Scientist: The target is a bacterial winged helix-turn-helix transcriptional regulator: MPDGPPTWHFLSNHAHVLISIAVDPDLTVRELAQHIGITERAVIRIIGELDEGGFLERTREGRRNHYEVHLDRPLRHPVEAHCTVGDLVQMHLKEEMAGQEG

The starting binder is a nanobody: QVQLVESGGGLVQAGGSLRLSCAASRRSEIIYIMAWFRQAPGKEREFVAKIVFVGDIITYGDSVKGRFTISRDNAEYLVYLQMDSLKPEDTAVYYCAASTEIGRGRLEENYDYWGQGTQVTVSS

Here is the predicted structure of the unmutated complex.
């Protein structure tokens, strides 16, 4: 393996968490942490920050959390604020969409 | 419009195995999730397994975890349910379901398209 894991990524862990939840809201904090490669404590903090920022809403349905991702919300940084959360998620979905076109 | 066709049901002895298939056709919409549900007589429809096509994210119902395996064939939009170590309690009509939206979980109301069902009977 070259020199260990990369020192930076193009997307923040907030983006990783938001995309993962948008794709599958059944993922637990533990599964999100394992999937993204960060601690459960970091996942919990990030979900809280996304909720406070209005990018997702967490509600309780029985024993499970239910997440609603607000796809119409603009991205936060001015460089990409003309794009929405939905655009970010669509970038992630591109290969599957192309594969089904036929 | 999406059309789902299940196959592979039948009669099998307890401890045996069976493989169900679900083929999606007439796909005018993008399918993001395919799932299996089952319903025994007199019971509510129960979530069995799902696969989210983006990332191949797999989730199982608690009663089948470790015994059933969901998989897909990307080239054909076929989804399989391999059922091992079958028990009489697994006897049910098994339904394939699909969602054209991401972010759908285990609830049957989250799925837009359904197959006709295939009977699985496990004799003791």
């Amino acid at each position: 393996m070259p020199d260990g894991p990369p020192t930076w990524h193009f997307l923040s862990n907030h983006a990783h968490v938001l995309i993962s939840i948008a794709v599958d809201p059944d993922l637990t904090v533990r599964e999100l942490a394992q999937h993204i490669g960060i601690t459960e404590r970091a996942v919990i903090r990030i979900i809280g920050e996304l909720d406070e920022g209005g990018f997702l809403e967490r509600t309780r349905e029985g024993r499970r959390n239910h997440y609603e991702v607000h796809l119409d919300r603009p991205l936060r940084h001015p460089v990409e604020a003309h794009c929405t959360v939905g655009d970010l998620v669509q970038m992630h979905l591109k290969e599957e969409m192309a594969g089904q076109e036929g | 419009q999406v059309q789902l066709v299940e196959s592979g049901g039948g009669l099998v002895q307890a401890g045996g195995s069976l493989r169900l298939s679900c083929a999606a056709s007439r796909r005018s919409e993008i399918i993001y999730i395919m799932a299996w549900f089952r319903q025994a007589p007199g019971k509510e429809r129960e979530f069995v397994a799902k696969i989210v096509f983006v990332g191949d994210i797999i989730t199982y119902g608690d009663s089948v975890k470790g015994r059933f395996t969901i998989s897909r064939d990307n080239a054909e939009y076929l989804v399989y349910l391999q059922m091992d170590s079958l028990k009489p309690e697994d006897t049910a009509v098994y339904y394939c379901a699909a969602s054209t939206e991401i972010g759908r979980g285990r609830l049957e109301e989250n799925y837009d398209y359904w197959g006709q069902g295939t009977q699985v009977t496990v004799s003791s």

How does it sit?

Colleague: Every structure and outcome here is computed, not measured. Numbering runs sequentially along each chain, without an antibody scheme. In the binder's CDR1, Y32 rests on target L93 and M97, while I30 and I31 meet target Q100. CDR2 reaches from that helix to target V23, D24 and L27, and its K50 forms salt bridges with target D24 and D26. CDR3 adds packing, backbone hydrogen bonds and another bridge to target D26, while framework R72 pairs with target E96.

Scientist: Binder R27 grazes target Q100, Y32 lies on target L93 and M97, and V52 on target V23 and D24. Is R27→Y + Y32→M + V52→Y bad news for binding?

Colleague: Yes, predicted binding suffers, so the starting design remains the incumbent, our best so far. No reliable pose emerges, and the blame can't be assigned to any one replacement.

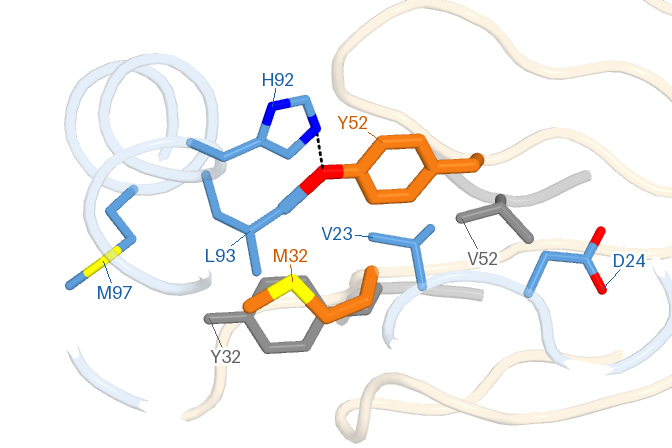
Binder V52→Y and Y32→M near target V23, D24, L93 and M97, with old side chains gray, new ones orange and target residues blue. Each close-up shows one of several predicted models, with close polar atoms joined by dashes; the text goes by what most predictions agree on, which may be fewer bonds.

Scientist: What is the expected outcome of Y32→N alone, replacing the ring on target L93 and M97?

Colleague: Probably diminished binding, and the design can't be placed with confidence. A short, polar asparagine likely covers those greasy side chains poorly.

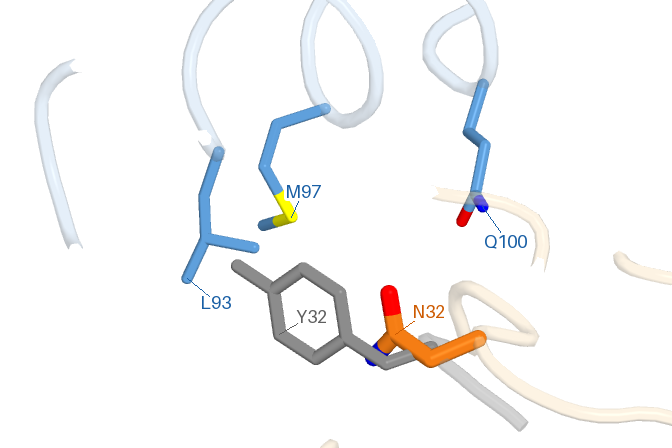
Binder Y32→N near target L93, M97 and Q100.

Scientist: Binder V54, in CDR2, nestles against target H92, L93 and E96. How should V54→I rank against the incumbent?

Colleague: Below it in predicted binding, with no dependable pose. Isoleucine adds just a methylene, so I suspect there is little spare room against this helix.

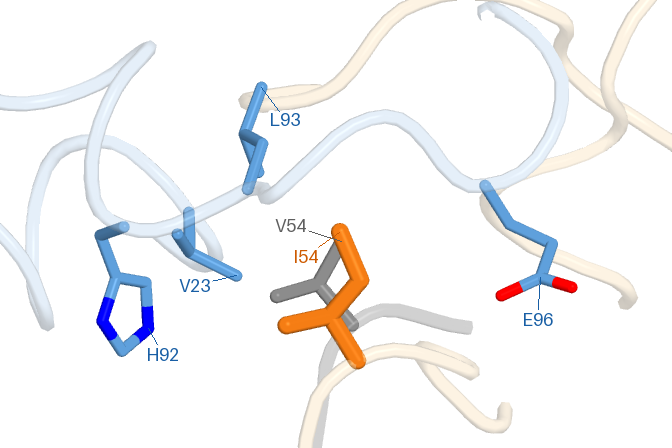
Binder V54→I near target V23, H92, L93 and E96.

Scientist: Binder I57, also in CDR2, touches target L27. Can I57→Y out-bind the incumbent?

Colleague: It is predicted to, and it becomes the incumbent. Tyrosine keeps target L27 and reaches V23, D24 and H35, while binder V54 picks up target V23. The broad ring seems to cover surface that isoleucine leaves open.

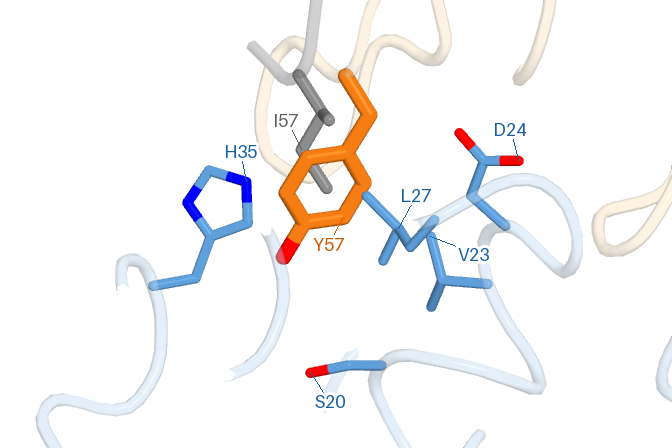
Binder I57→Y near target V23, D24, L27 and H35.

Scientist: Nearby, binder T59 only brushes target D24 and D26. Does T59→H weaken or strengthen binding?

Colleague: It strengthens predicted binding and is carried forward. Histidine hydrogen-bonds to target D24 and lies against D26 and L27. Its longer reach and polar ring apparently suit this acidic loop, outweighing a lost hydrogen bond from binder Y77 to the backbone of target Q100.

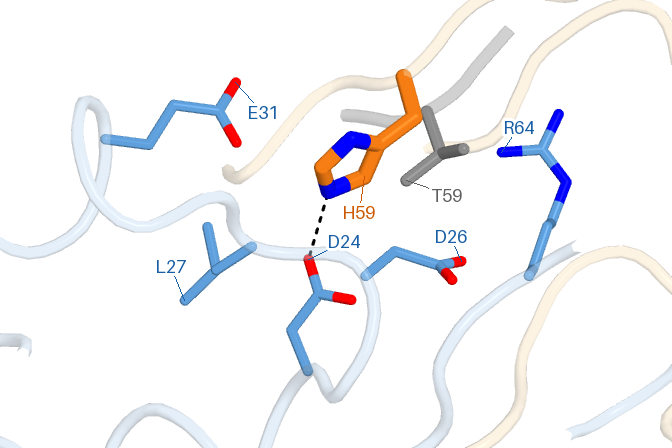
Binder T59→H near target D24, D26 and L27.

Scientist: In CDR3, G105 hardly meets target D26. Frankly, does G105→E spell trouble?

Colleague: No, the prediction is about neutral, and glycine stays. Glutamate contacts target P25 and D26 but puts a negative charge beside that aspartate. The pose shifts, with binder R106 settling against target D26 and binder G103 losing its backbone hydrogen bond to target A22. Gains and costs may cancel.

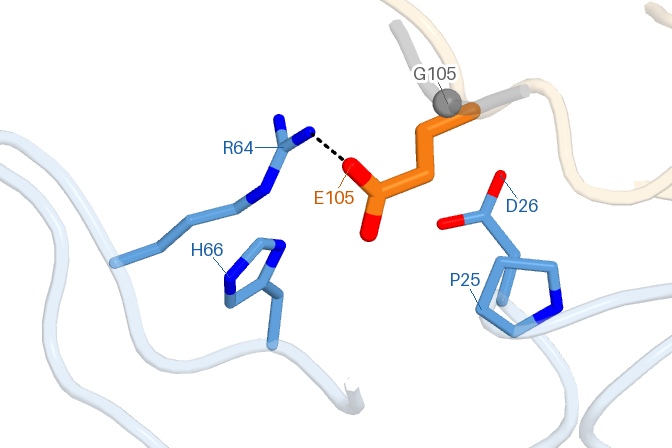
Binder G105→E near target P25 and D26.

Scientist: Binder R106 forms a salt bridge with target D26 but also leans on the positively charged target R64. What should we expect from R106→K?

Colleague: Probably unchanged binding, so the incumbent stands. Lysine touches target D26 without the bridge and remains near R64, while binder H59 gains packing against target D24. Perhaps the neighboring like charge limits what that bridge is worth.

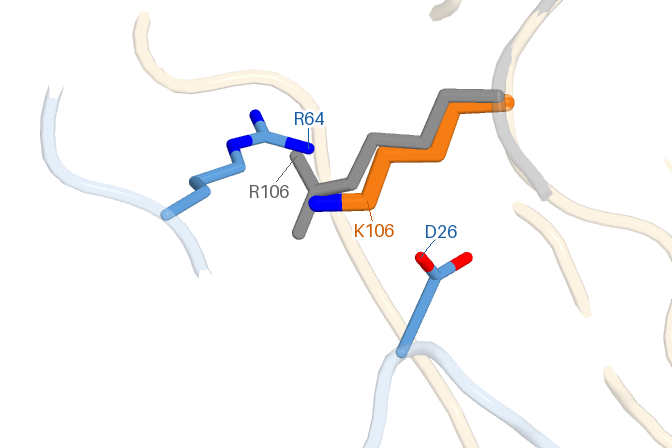
Binder R106→K near target D26 and R64.

Scientist: Binder Y57 covers target V23, D24, L27 and H35, H59 hydrogen-bonds to target D24, and G105 skims target D26. Where does Y57→A + H59→F + G105→R rank?

Colleague: Far below the incumbent in predicted binding, without a trustworthy pose. Alanine removes a broad ring and phenylalanine can't make histidine's hydrogen bond. Either might hurt, but neither is separated from the added arginine.

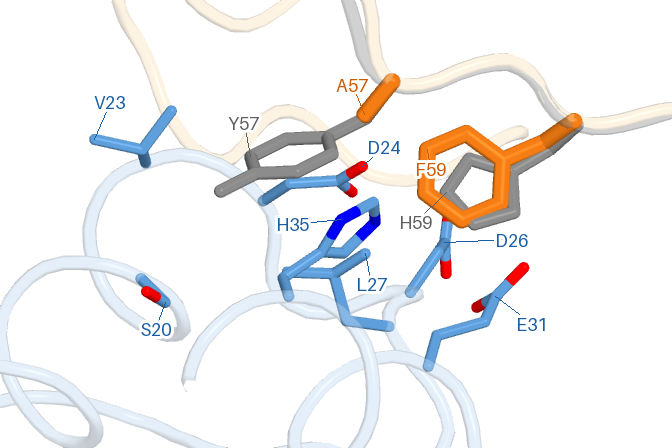
Binder Y57→A and H59→F, laid onto the earlier design's pose, near target D24, D26, L27 and H35.

Scientist: Binder L107, in CDR3, rests against target E61. Can L107→A beat the incumbent?

Colleague: No, they roughly tie in predicted binding, and leucine stays. Alanine makes no lasting target contact, which suggests that leucine against a charged glutamate contributes little.

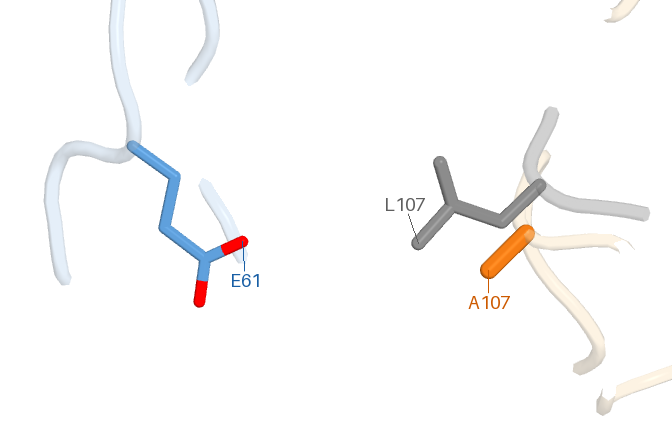
Binder L107→A near target E61.

Scientist: In the incumbent, Y32 touches target L93, F53 grazes target E96, and Y57 spans target V23, D24, L27 and H35. Which way does Y32→F + F53→Y + Y57→W move binding?

Colleague: Computed binding strengthens, making this the incumbent. Binder F32 contacts target L93, E96 and M97, Y53 settles on target E96, and W57 trades target V23 for E31. Binder H59 also packs against target D24, and N110 gains a hydrogen bond to target E61. The rings may fit more fully, though no single replacement can claim the credit.

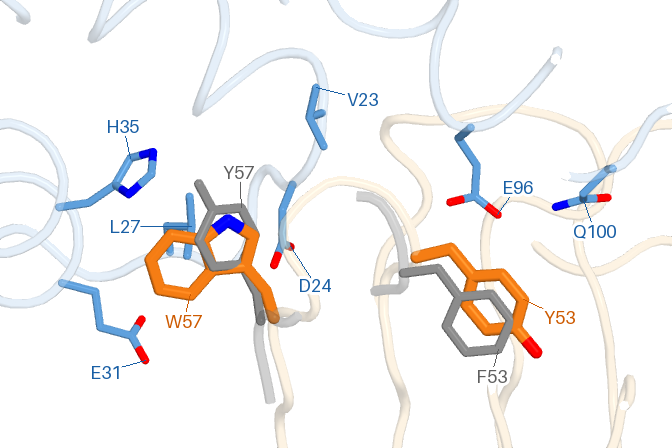
Binder Y57→W and F53→Y near target D24, L27, E31, H35 and E96.

Scientist: With binder Y53 now against target E96, is the reversal Y53→F bad news?

Colleague: No, predicted binding is about the same, and tyrosine is kept. Phenylalanine still meets target E96, although binder F32 loses that contact and W57 loses target E31. The hydroxyl looks dispensable, so the preceding gain more likely comes from binder F32, W57 or both.

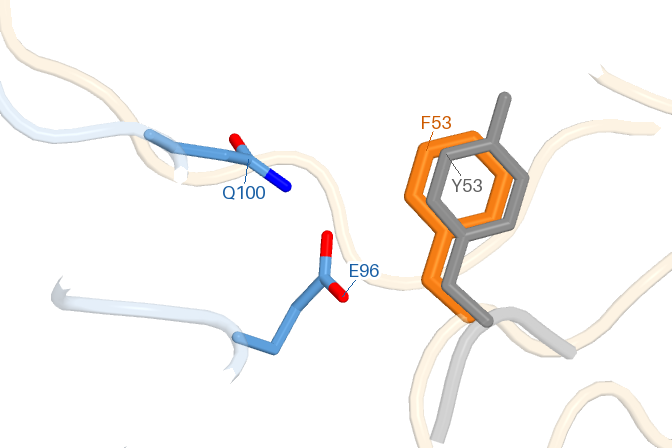
Binder Y53→F near target E96 and Q100.

Scientist: Binder H59 hydrogen-bonds to target D24 and lies along D24, D26 and L27. What is the expected result of H59→T?

Colleague: Probably greatly diminished binding. Threonine scarcely reaches the aspartates, and binder R72 loses its salt bridge to target E96. Together with the earlier gain from histidine, this suggests that it anchors the binder on the acidic loop.

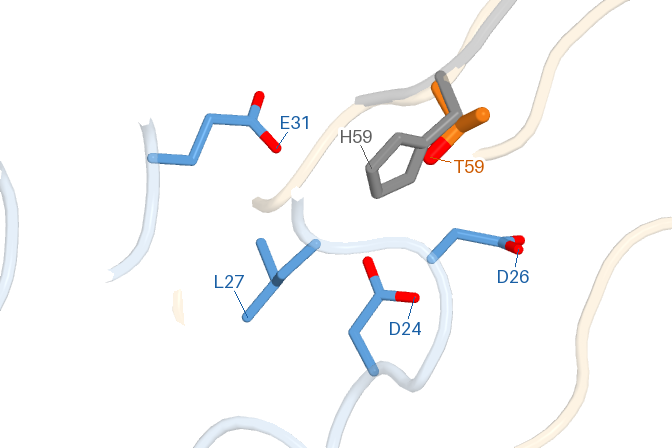
Binder H59→T near target D24, D26 and L27.

Scientist: Binder I31 makes a backbone hydrogen bond to target Q100, F32 covers target L93, E96 and M97, and I102 touches target V23 and L93. How does I31→V + F32→I + I102→V rank?

Colleague: Far below the incumbent, by prediction. Both valines keep their contacts, but binder I32 has no stable hold on the target, and N110 loses its bond to target E61. The missing ring is the leading suspect, though this design doesn't isolate it.

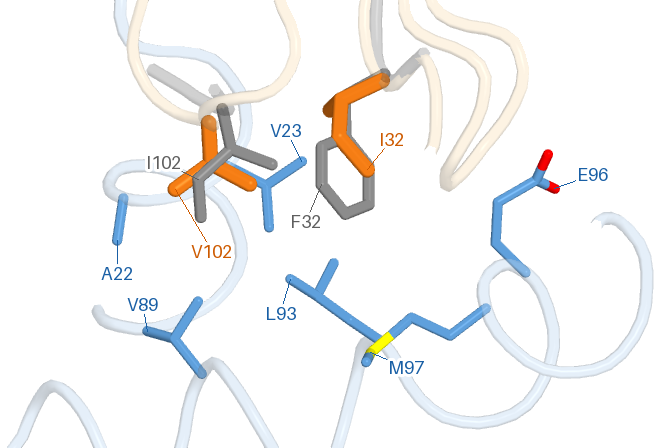
Binder I102→V and F32→I near target V23, L93, E96 and M97.

Scientist: Binder N110, in CDR3, hydrogen-bonds to target E61. Can N110→E out-bind the incumbent?

Colleague: No, the prediction is a near tie, so asparagine stays. Glutamate finds no persistent contact, and binder L107 also lets go of target E61. Like charges may keep apart here, at an edge that seems to matter little.

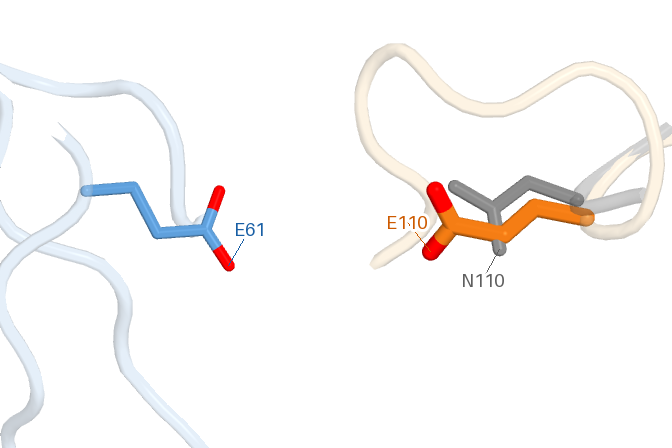
Binder N110→E near target E61.

Scientist: Binder E29 brushes target Q100, Y53 rests on target E96, and G103 bonds backbone to backbone with target A22 and V23. Does E29→L + Y53→L + G103→D weaken or strengthen binding?

Colleague: It sharply weakens predicted binding and leaves no convincing pose. Aspartate may crowd the close backbone approach that glycine allows, and it adds negative charge near an acidic loop. The other replacements could contribute too.

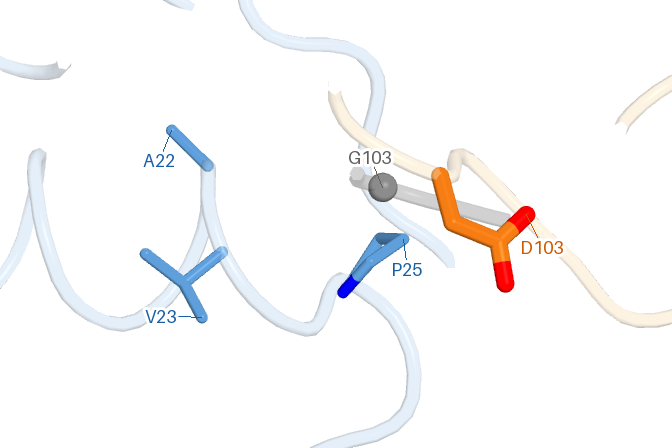
Binder G103→D near target A22, V23 and P25.

Scientist: Binder I102, in CDR3, sits against target V23 and L93. Is I102→L bad for binding?

Colleague: Yes, modelled binding suffers. Leucine touches the same residues, but binder G103 loses its backbone bond to target V23, and W57 loses target E31. Moving the side chain's branch point may nudge the neighboring backbone out of position.

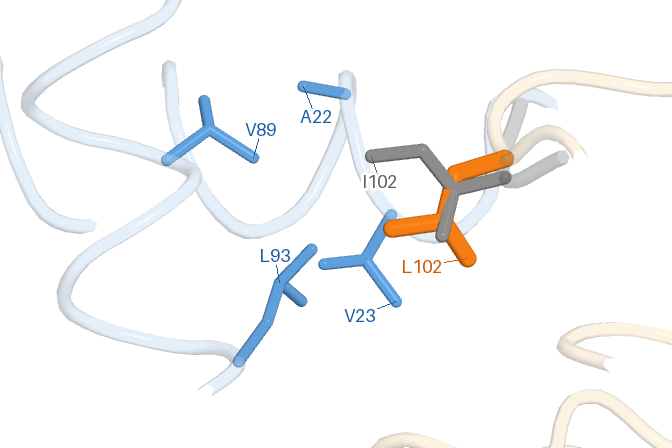
Binder I102→L near target A22, V23 and L93.

Scientist: Binder V52, in CDR2, lies against target D24. What outcome is expected for V52→N?

Colleague: Probably much weaker binding, with the placement uncertain, so contacts can't explain it. A compact, nonpolar side chain may be needed to seat CDR2, which would also fit the earlier design carrying tyrosine here.

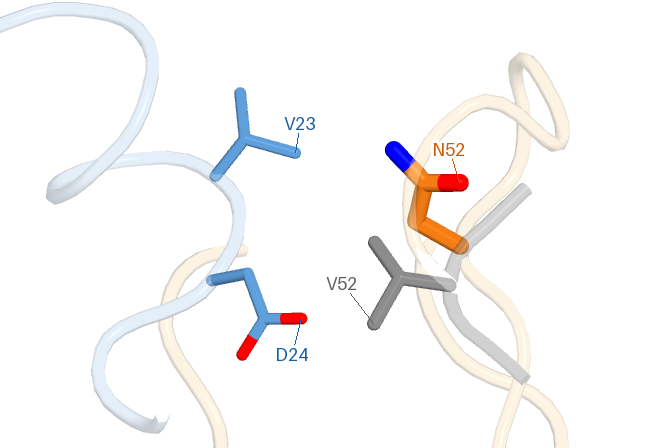
Binder V52→N near target V23 and D24.

Scientist: Which design comes out best overall?

Colleague: The one carrying Y32→F + F53→Y + I57→W + T59→H. It is predicted to bind far better than the start, with moderate confidence in its interface: QVQLVESGGGLVQAGGSLRLSCAASRRSEIIFIMAWFRQAPGKEREFVAKIVYVGDWIHYGDSVKGRFTISRDNAEYLVYLQMDSLKPEDTAVYYCAASTEIGRGRLEENYDYWGQGTQVTVSS

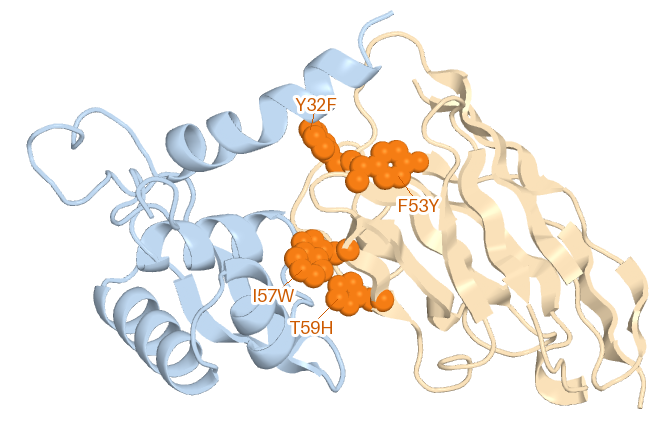
The whole final complex, with the target pale blue, the binder pale orange and side chains that differ from the start as orange spheres.

Scientist: So what does this target want from a binder?

Colleague: The predictions favor an aromatic ring at binder position 32 over target L93 and M97, a large aromatic at 57 against target L27 and H35, and histidine at 59 bonding to target D24. They also favor keeping valines at binder 52 and 54, isoleucine at 102 and, less certainly, glycine at 103 for backbone pairing with target A22 and V23. Binder K50 and R72 supply salt bridges to the target's acidic residues, though no replacement tests them.

Either phenylalanine or tyrosine serves at binder 53, and the single replacements at 105, 106, 107 and 110 make little predicted difference. The predictions argue against giving up the rings at binder 32, 57 or 59, putting asparagine at 32 or 52, and assuming that a similar side chain will do at 54 or 102, where even a small change of shape costs expected binding.